# A nanobody against a PepSY domain, edit by edit

The surface this nanobody covers on its target, a PepSY domain-containing protein from Hyphomicrobium, combines an exposed β-strand edge, a neighbouring helix bearing both leucines and charged residues, and a loop leading into another helix. All structures and binding outcomes here come from computation, and none has been measured.

Target sequence: MHRLHRRCTFAAALFAMLAGGFAHADDVGPETAKRLLSEGRIKPLSEILDAVRSQVAGEMLEVELELEKTGYVYELKLLRPDGKVQEIEADAASGKILKIEDDD

Starting nanobody: EVQLQASGGGLVQAGGSLRLSCAASGSVSDIYEMAWYRQSPGKERELVAKSTSSGNSTADSVKGRFTISNDAAKNTVDLQMNSLKPEDTAVYYCNAVPEDDDTTPYKFHFVWGQGTQVTVSS

Backbone model:
């Protein structure tokens, strides 16, 4: 009775360690990104770029697709005319801009 | 690594035409978008026209006068500028958005060409 309880507790602790490792994976690869596009779960980059261009002035440098706690996001880096770099996050499913902040 | 070469700028009289050309070279993979931007004195850089696999578009300020076209075999995008006006005077910049589809994270890189001056005299 007590040994089986300890083994179950052991398994639960091991399970928690595996779940913790999972929480660190936030990069999205090309195969996953293209599958999400084909399933309609994220918007094409062109829609995101159009939305950002209409709201923010500057020279875009790069865009990454990431998985965050809130879901998939496009993270954009943009060089403003005043020389500051801004980071912009857009919700990949809706295309809405979530935040704009300096990249300091 | 993608490099852009822009050409075709210059001086032209109002009502005239110019054709800008932008060629991508180097480690060219799939290019998601090619575009032309311009920057007039005292103004911010603005998108003039873009070309993607899903279609082309032009800014309202040049609609009906400018046409973007691409040649995927040569990795080029051209901007035909007709009925030019003095307000079209600007430095024109080519831009490409290569898709970086063999690395993680999945990302897009923005590459800018050197500006080419277009001057429209009255």
């Amino acid at each position: 009775m007590h040994r089986l309880h300890r083994r179950c507790t052991f398994a639960a602790a091991l399970f928690a360690m595996l779940a913790g490792g999972f929480a660190h994976a936030d990069d999205v690869g090309p195969e996953t990104a293209k599958r999400l596009l084909s399933e309609g779960r994220i918007k094409p980059l062109s829609e995101i770029l159009d939305a950002v261009r209409s709201q923010v002035a500057g020279e875009m440098l790069e865009v990454e697709l990431e998985l965050e706690k809130t879901g998939y996001v496009y993270e954009l880096k943009l060089l403003r005319p005043d020389g500051k770099v801004q980071e912009i996050e857009a919700d990949a499913a809706s295309g809405k801009i979530l935040k704009i902040e300096d990249d300091d | 690594e993608v490099q852009l070469q822009a050409s075709g700028g210059g001086l032209v009289q109002a009502g005239g035409s110019l054709r800008l050309s932008c060629a991508a070279s180097g480690s060219v993979s799939d290019i998601y978008e090619m575009a032309w931007y311009r920057q007039s004195p005292g103004k911010e850089r603005e998108l003039v026209a873009k070309s993607t696999s899903s279609g082309n578009s032009t800014a309202d300020s040049v609609k009906g006068r400018f046409t973007i076209s691409n040649d995927a075999a040569k990795n080029t995008v051209d901007l035909q500028m007709n009925s030019l006006k003095p307000e079209d005077t600007a430095v024109y910049y080519c831009n490409a958005v290569p898709e970086d589809d063999d690395t993680t994270p999945y990302k897009f890189h923005f590459v800018w060409g050197q500006g080419t001056q277009v001057t429209v005299s009255s």

Numbering runs sequentially along each chain, without an antibody scheme, and residues are the binder's unless labelled as target.

At the start, CDR3 lies along the strand edge, where Y106, F108 and F110 make backbone hydrogen bonds with target L65, V63 and L61, respectively. On the helix, E33 forms a salt bridge with target R53, and K50 with target D50. Each variant is built on and compared with the reference, the best design so far.

## T52N and T104P

T52N with T104P outperforms the starting design in silico and becomes the reference. In CDR3, P104 rests on target G29 and P30, where threonine lay against target D27 and G29. In CDR2, N52 only grazes target S46. Proline may steady the loop, though neither edit is tested alone.

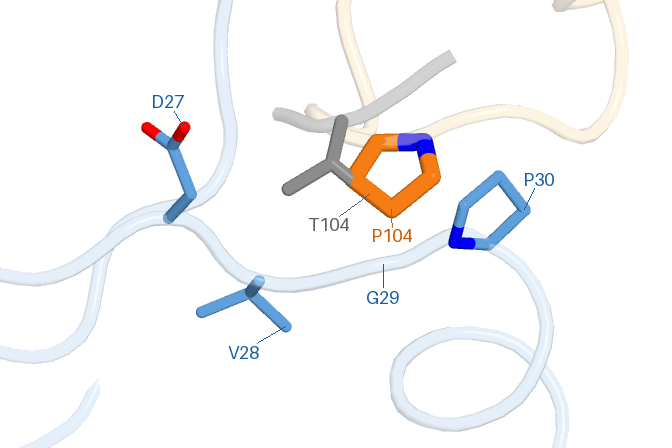
T104P beside target D27 to P30, with the old side chain gray, the new one orange and the target blue. Throughout, dashed lines are the polar contacts of just the one model drawn; the text counts only contacts that most of the models share.

## D102S and H109L

D102S and H109L are predicted to be tolerated, ranking about level with the reference, which stays. Serine gives up glancing contacts with target P30 and K34, and leucine only brushes the target E62 that histidine lay against. Neither original side chain seems essential here.

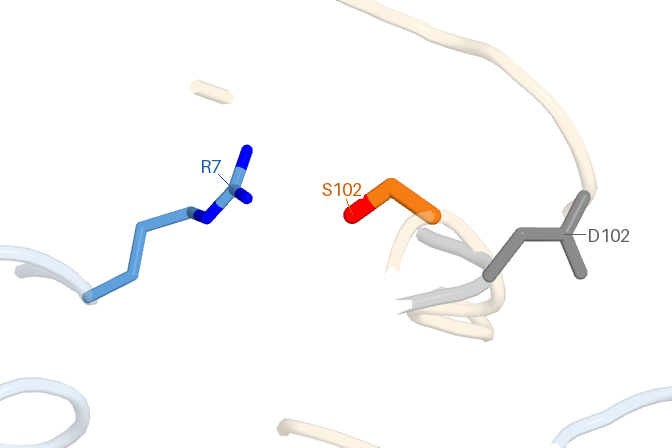
D102S with target R7, the old binder superimposed on the new pose.

## D100S and Y106M

The D100S and Y106M variant ranks far lower, and its placement is uncertain. D100 hardly reaches target P30, whereas Y106 nestles against target P30, A33 and L65. Losing that aromatic ring is the likelier cause.

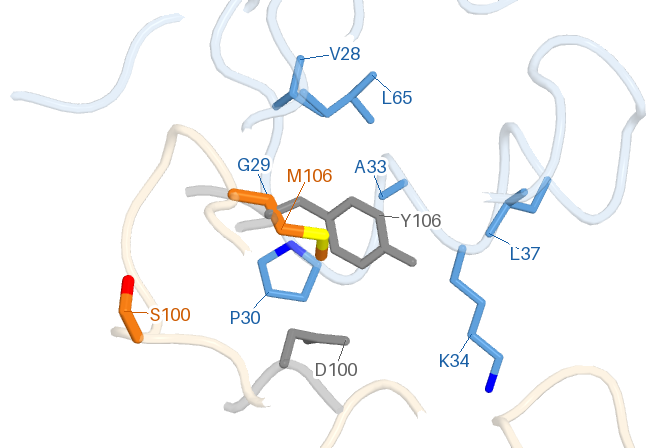
Y106M and D100S near target V28, P30, A33 and L65.

## K107Y and F110Y

K107Y plus F110Y gives a much poorer predicted binder, with no reliable docking. One edit removes the charge that pairs with target E62. The other adds a hydroxyl to a ring lying against target L49, M60 and V63, where burying it could be costly.

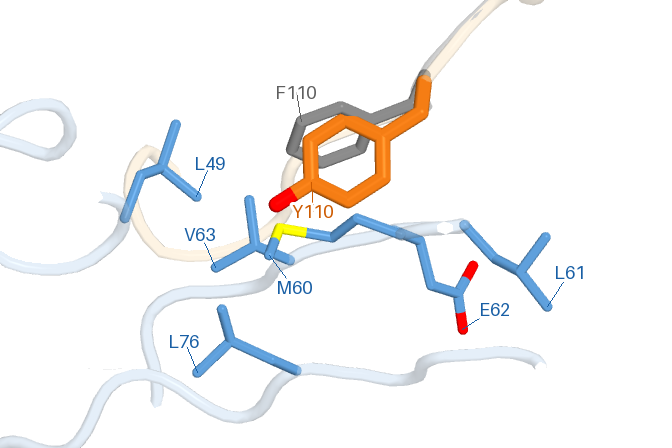
F110Y near target L49, M60 and V63, overlaid on the reference pose.

## E33L and P105A

Together, E33L and P105A are predicted to be severely damaging. No dependable complex emerges, but leucine cannot keep the salt bridge to target R53, and alanine lacks the rigid ring that met target D27 and E64. Either loss could matter.

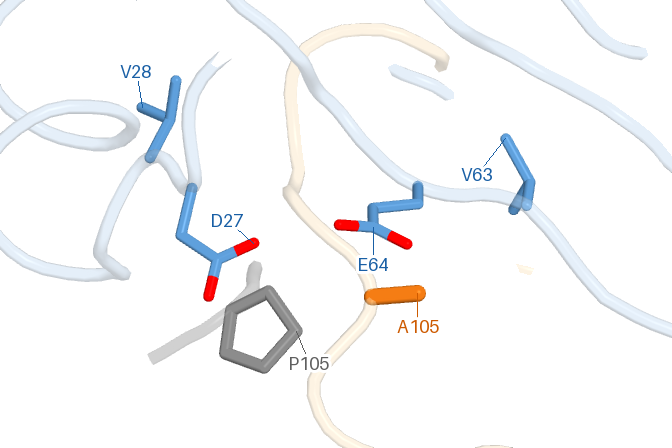
P105A near target D27 and E64, overlaid on the reference pose.

## P104A and K107S

With P104A and K107S, the design underperforms badly in silico and has no settled orientation. Alanine may loosen the loop beside target G29 and P30, while short, neutral serine cannot match lysine against acidic target E62 and E64.

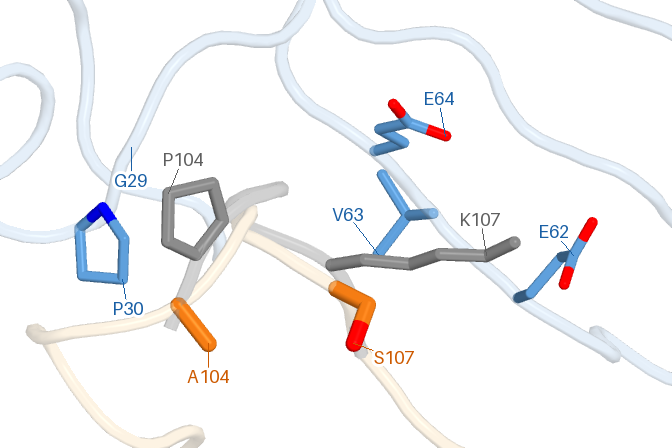
K107S and P104A near target G29, P30, E62 and E64, overlaid on the reference pose.

## S54L and E99L

S54L and E99L rank higher, and both are carried forward. Two polar residues without steady partners become leucines that find them: L54 in CDR2 meets target P44, and L99 in CDR3 meets target P30. Covering these nonpolar rings plausibly helps. H109 and W112 also gain hydrogen bonds to target E62 and E59, respectively.

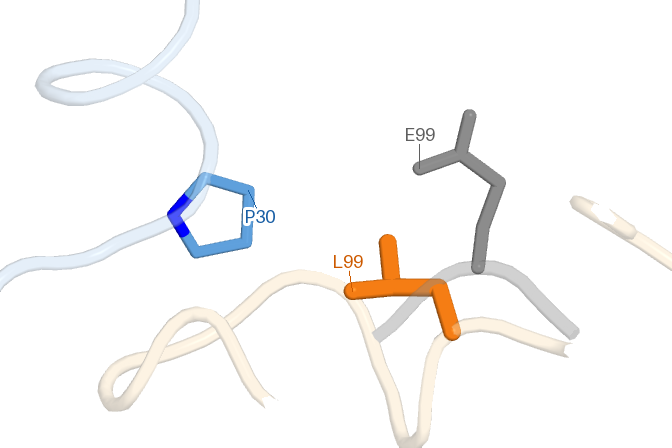
E99L with target P30, the old binder superimposed on the new pose.

## D102H and F108Y

D102H with F108Y ranks far below the new reference. Y108 keeps its backbone bond to target V63 but loses phenylalanine's packing against target L45 and V63, and the binder shifts. Since peripheral position 102 accepted serine, the likelier problem is a hydroxyl in a nonpolar site.

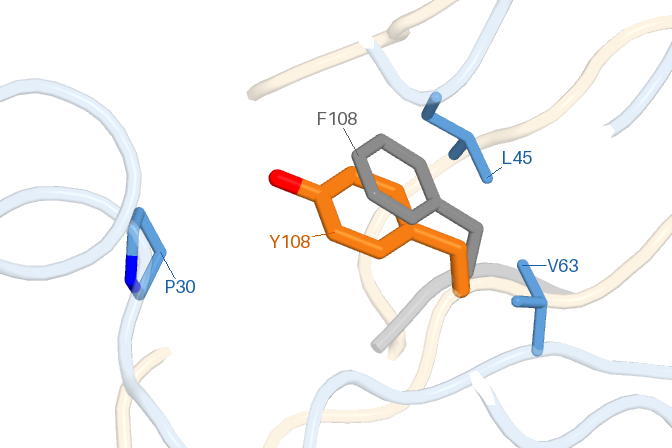
F108Y among target P30, L45 and V63.

## K50R and H109Y

Combining K50R and H109Y makes a far poorer predicted binder. Arginine pairs with target E47 instead of target D50, and tyrosine loses histidine's hydrogen bond to target E62. The binder moves and E33 parts from target R53, suggesting that conserving a charge need not preserve alignment along the helix.

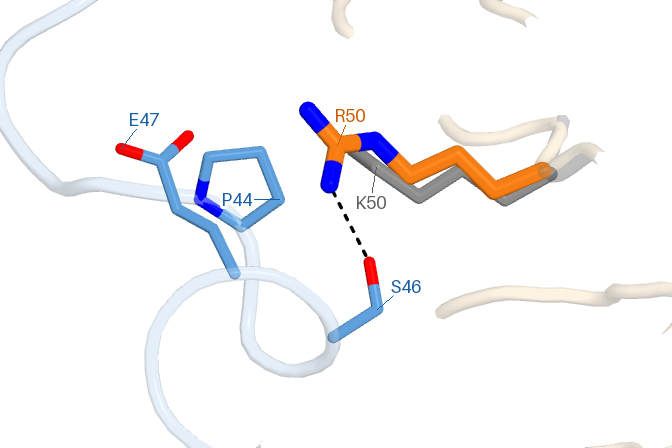
K50R near target P44, S46 and E47, the old binder superimposed on the new pose.

## L54R and H109I

The pair L54R and H109I underperforms heavily in silico. R54 leaves target P44 to hydrogen-bond with target S46, while I109 touches target E62 without histidine's hydrogen bond. The binder repositions, and L99 and P104 lose target P30 and G29, so the cost may spread beyond the edited sites.

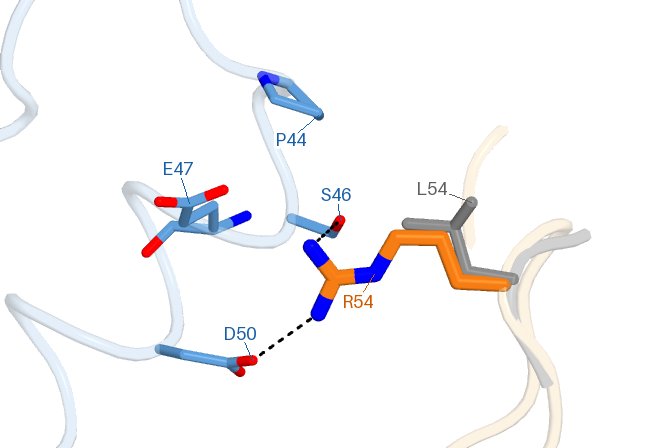
L54R near target P44, S46, E47 and D50, the old binder superimposed on the new pose.

## K50Q and F110R

K50Q and F110R are predicted to be very damaging. Glutamine keeps the hydrogen bond to target S46 but forfeits the salt bridge to target D50. Arginine brings a charge beside nonpolar target L49 and M60 and loses the backbone bond to target L61. The pose changes, with both helix and strand contacts apparently suffering.

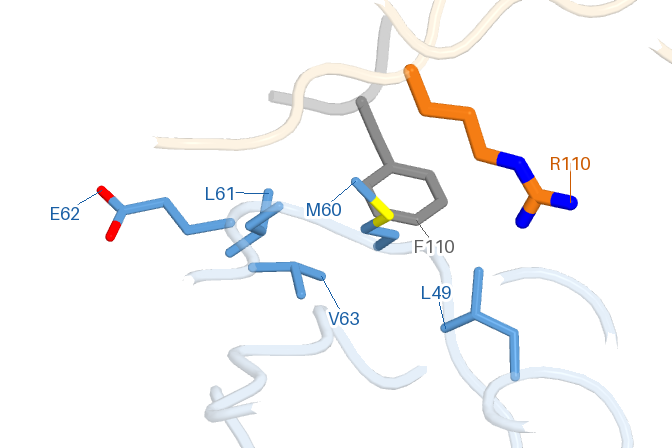
F110R beside target L49 and M60 to V63.

## Y32N and P105M

Y32N with P105M is a better predicted binder and takes over as the reference. In CDR1, the smaller N32 still touches target L45 and hydrogen-bonds to target S46. M105 spans target D27 and E64, where proline in the outgoing reference met only the latter. That reach may help, as may new packing of N52 against target S46 and L54 against target E47.

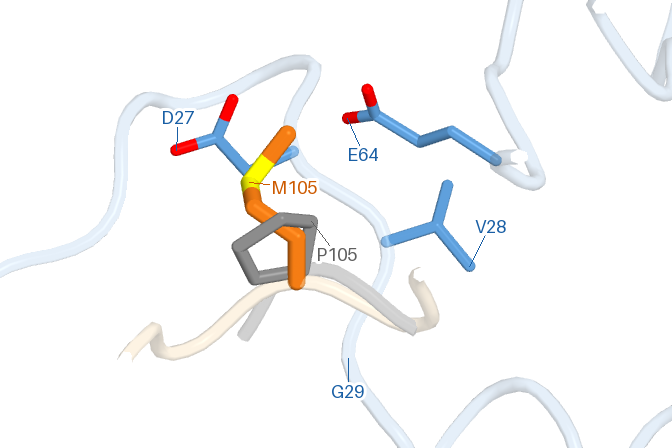
P105M beside target D27, V28, G29 and E64.

## L99N and Y106W

L99N and Y106W rank much lower, leaving the binding mode unresolved. Asparagine puts a polar group where leucine covered target P30, and tryptophan may be too bulky for tyrosine's place by target A33 and L65.

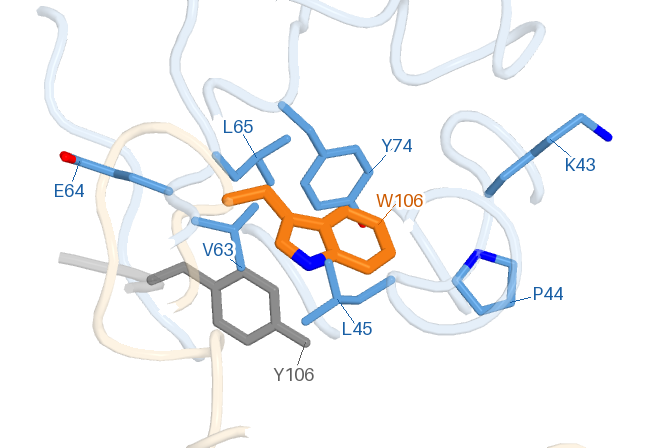
Y106W near target L45, L65 and Y74, overlaid on the reference pose.

## K50W and Y106H

A far poorer predicted binder results from K50W and Y106H, and it cannot be placed with confidence. Tryptophan has no charge to offer target D50, and histidine, smaller and more polar than tyrosine, probably covers target P30, A33 and L65 less well.

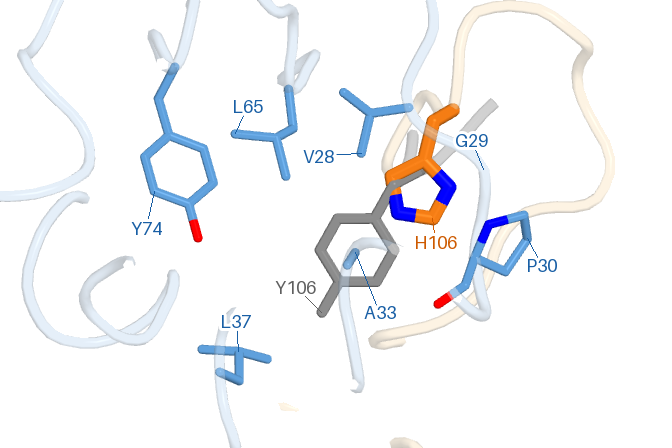
Y106H among target P30, A33, L37 and L65.

## L99T and M105I

L99T plus M105I underperforms by a wide margin in silico. Threonine loses target P30, and isoleucine keeps target D27 but loses target E64. These β-branched side chains may lack the reach, although such modest contact changes do not fully explain so large a drop.

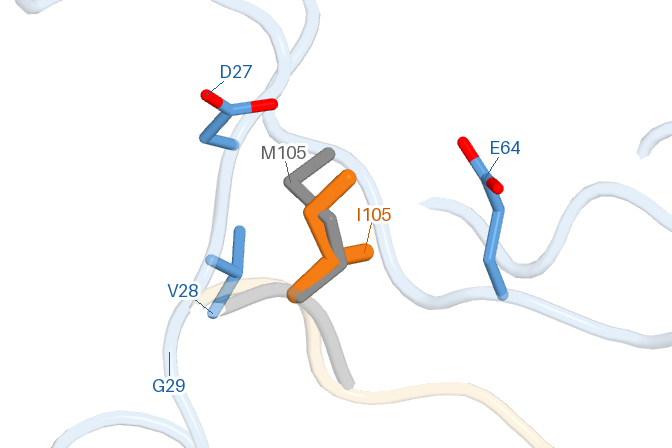
M105I beside target D27, V28, G29 and E64.

## E33D and Y106K

The E33D and Y106K edits are predicted to be highly damaging, with no trustworthy pose. Aspartate shortens the reach toward target R53, and lysine swaps a ring for a flexible, charged chain at a largely nonpolar site.

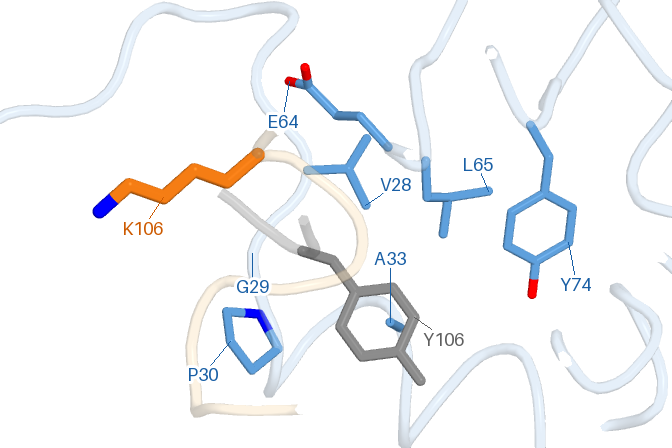
Y106K near target P30, A33 and L65, overlaid on the reference pose.

## P104R and F110Y

P104R with F110Y ranks far lower and finds no convincing fit. P104 now only skims the target around its G29 and P30, but may still shape CDR3. Both variants containing F110Y fall sharply, which casts suspicion on the hydroxyl without isolating it.

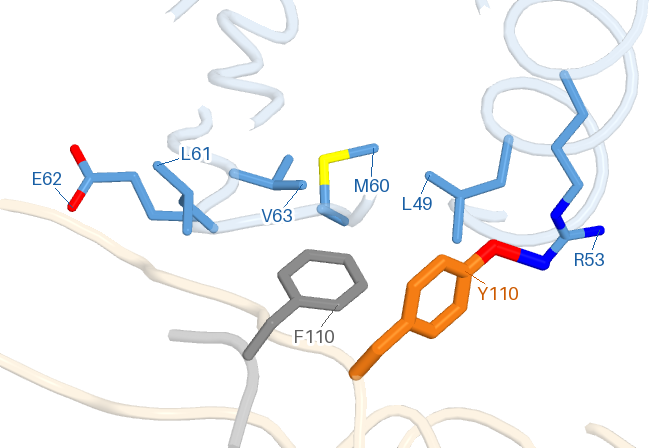
F110Y near target L49, R53, M60 and V63.

## V97L and F110L

V97L and F110L rank lower, so the reference stands. L110 keeps the backbone bond to target L61 but no longer packs against target L49 or E62. L97 makes only light contact with target L45, L49, M60 and V63, apparently too little to compensate.

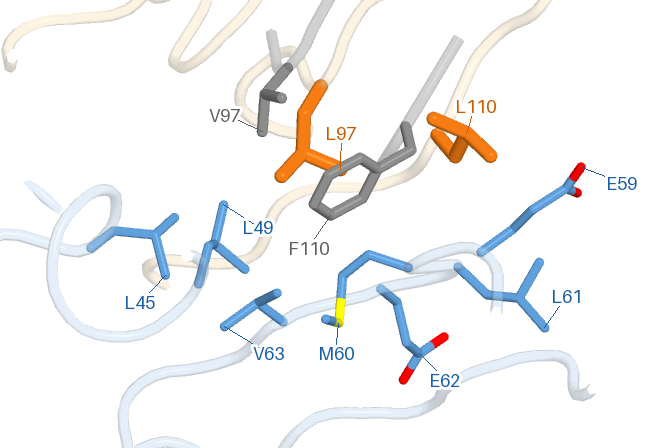
F110L and V97L near target L45, L49, M60 and V63.

## The design with Y32N, T52N, S54L, E99L, T104P and P105M

The best design overall carries these six edits, ranks far higher than the start and has a confidently predicted interface.

Final nanobody: EVQLQASGGGLVQAGGSLRLSCAASGSVSDINEMAWYRQSPGKERELVAKSNSLGNSTADSVKGRFTISNDAAKNTVDLQMNSLKPEDTAVYYCNAVPLDDDTPMYKFHFVWGQGTQVTVSS

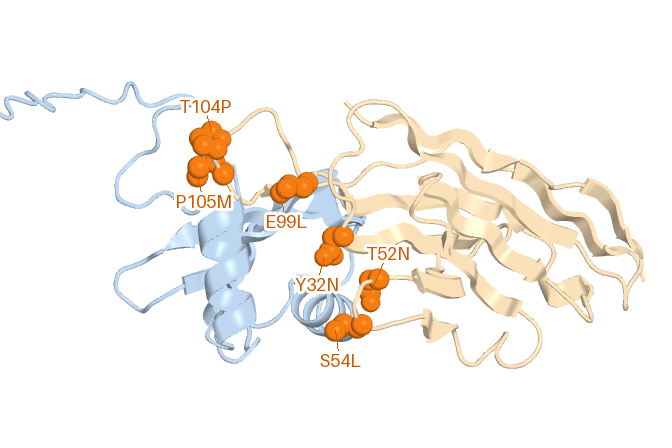
The whole final complex, with the target pale blue, the binder pale orange and side chains that differ from the start as orange spheres.

## What this target wants from a binder

The predictions favor a CDR3 paired backbone to backbone with the target strand from L61 to L65, with Y106, F108 and F110 covering the nonpolar surface alongside. Between them, K107 and H109 suit acidic target E62, though leucine at 109 is tolerated in one variant. On the helix, they favor keeping E33 opposite target R53 and K50 opposite target D50.

The predicted gains lie around this core: leucines at 54 and 99, asparagines at 32 and 52 beside target S46, proline at 104 and methionine at 105. Because edits come in pairs, each individual preference is an inference. The predictions argue against replacing Y106, adding hydroxyls at 108 or 110, shrinking or charging 110, and disturbing the salt bridges made by E33, K50 and K107.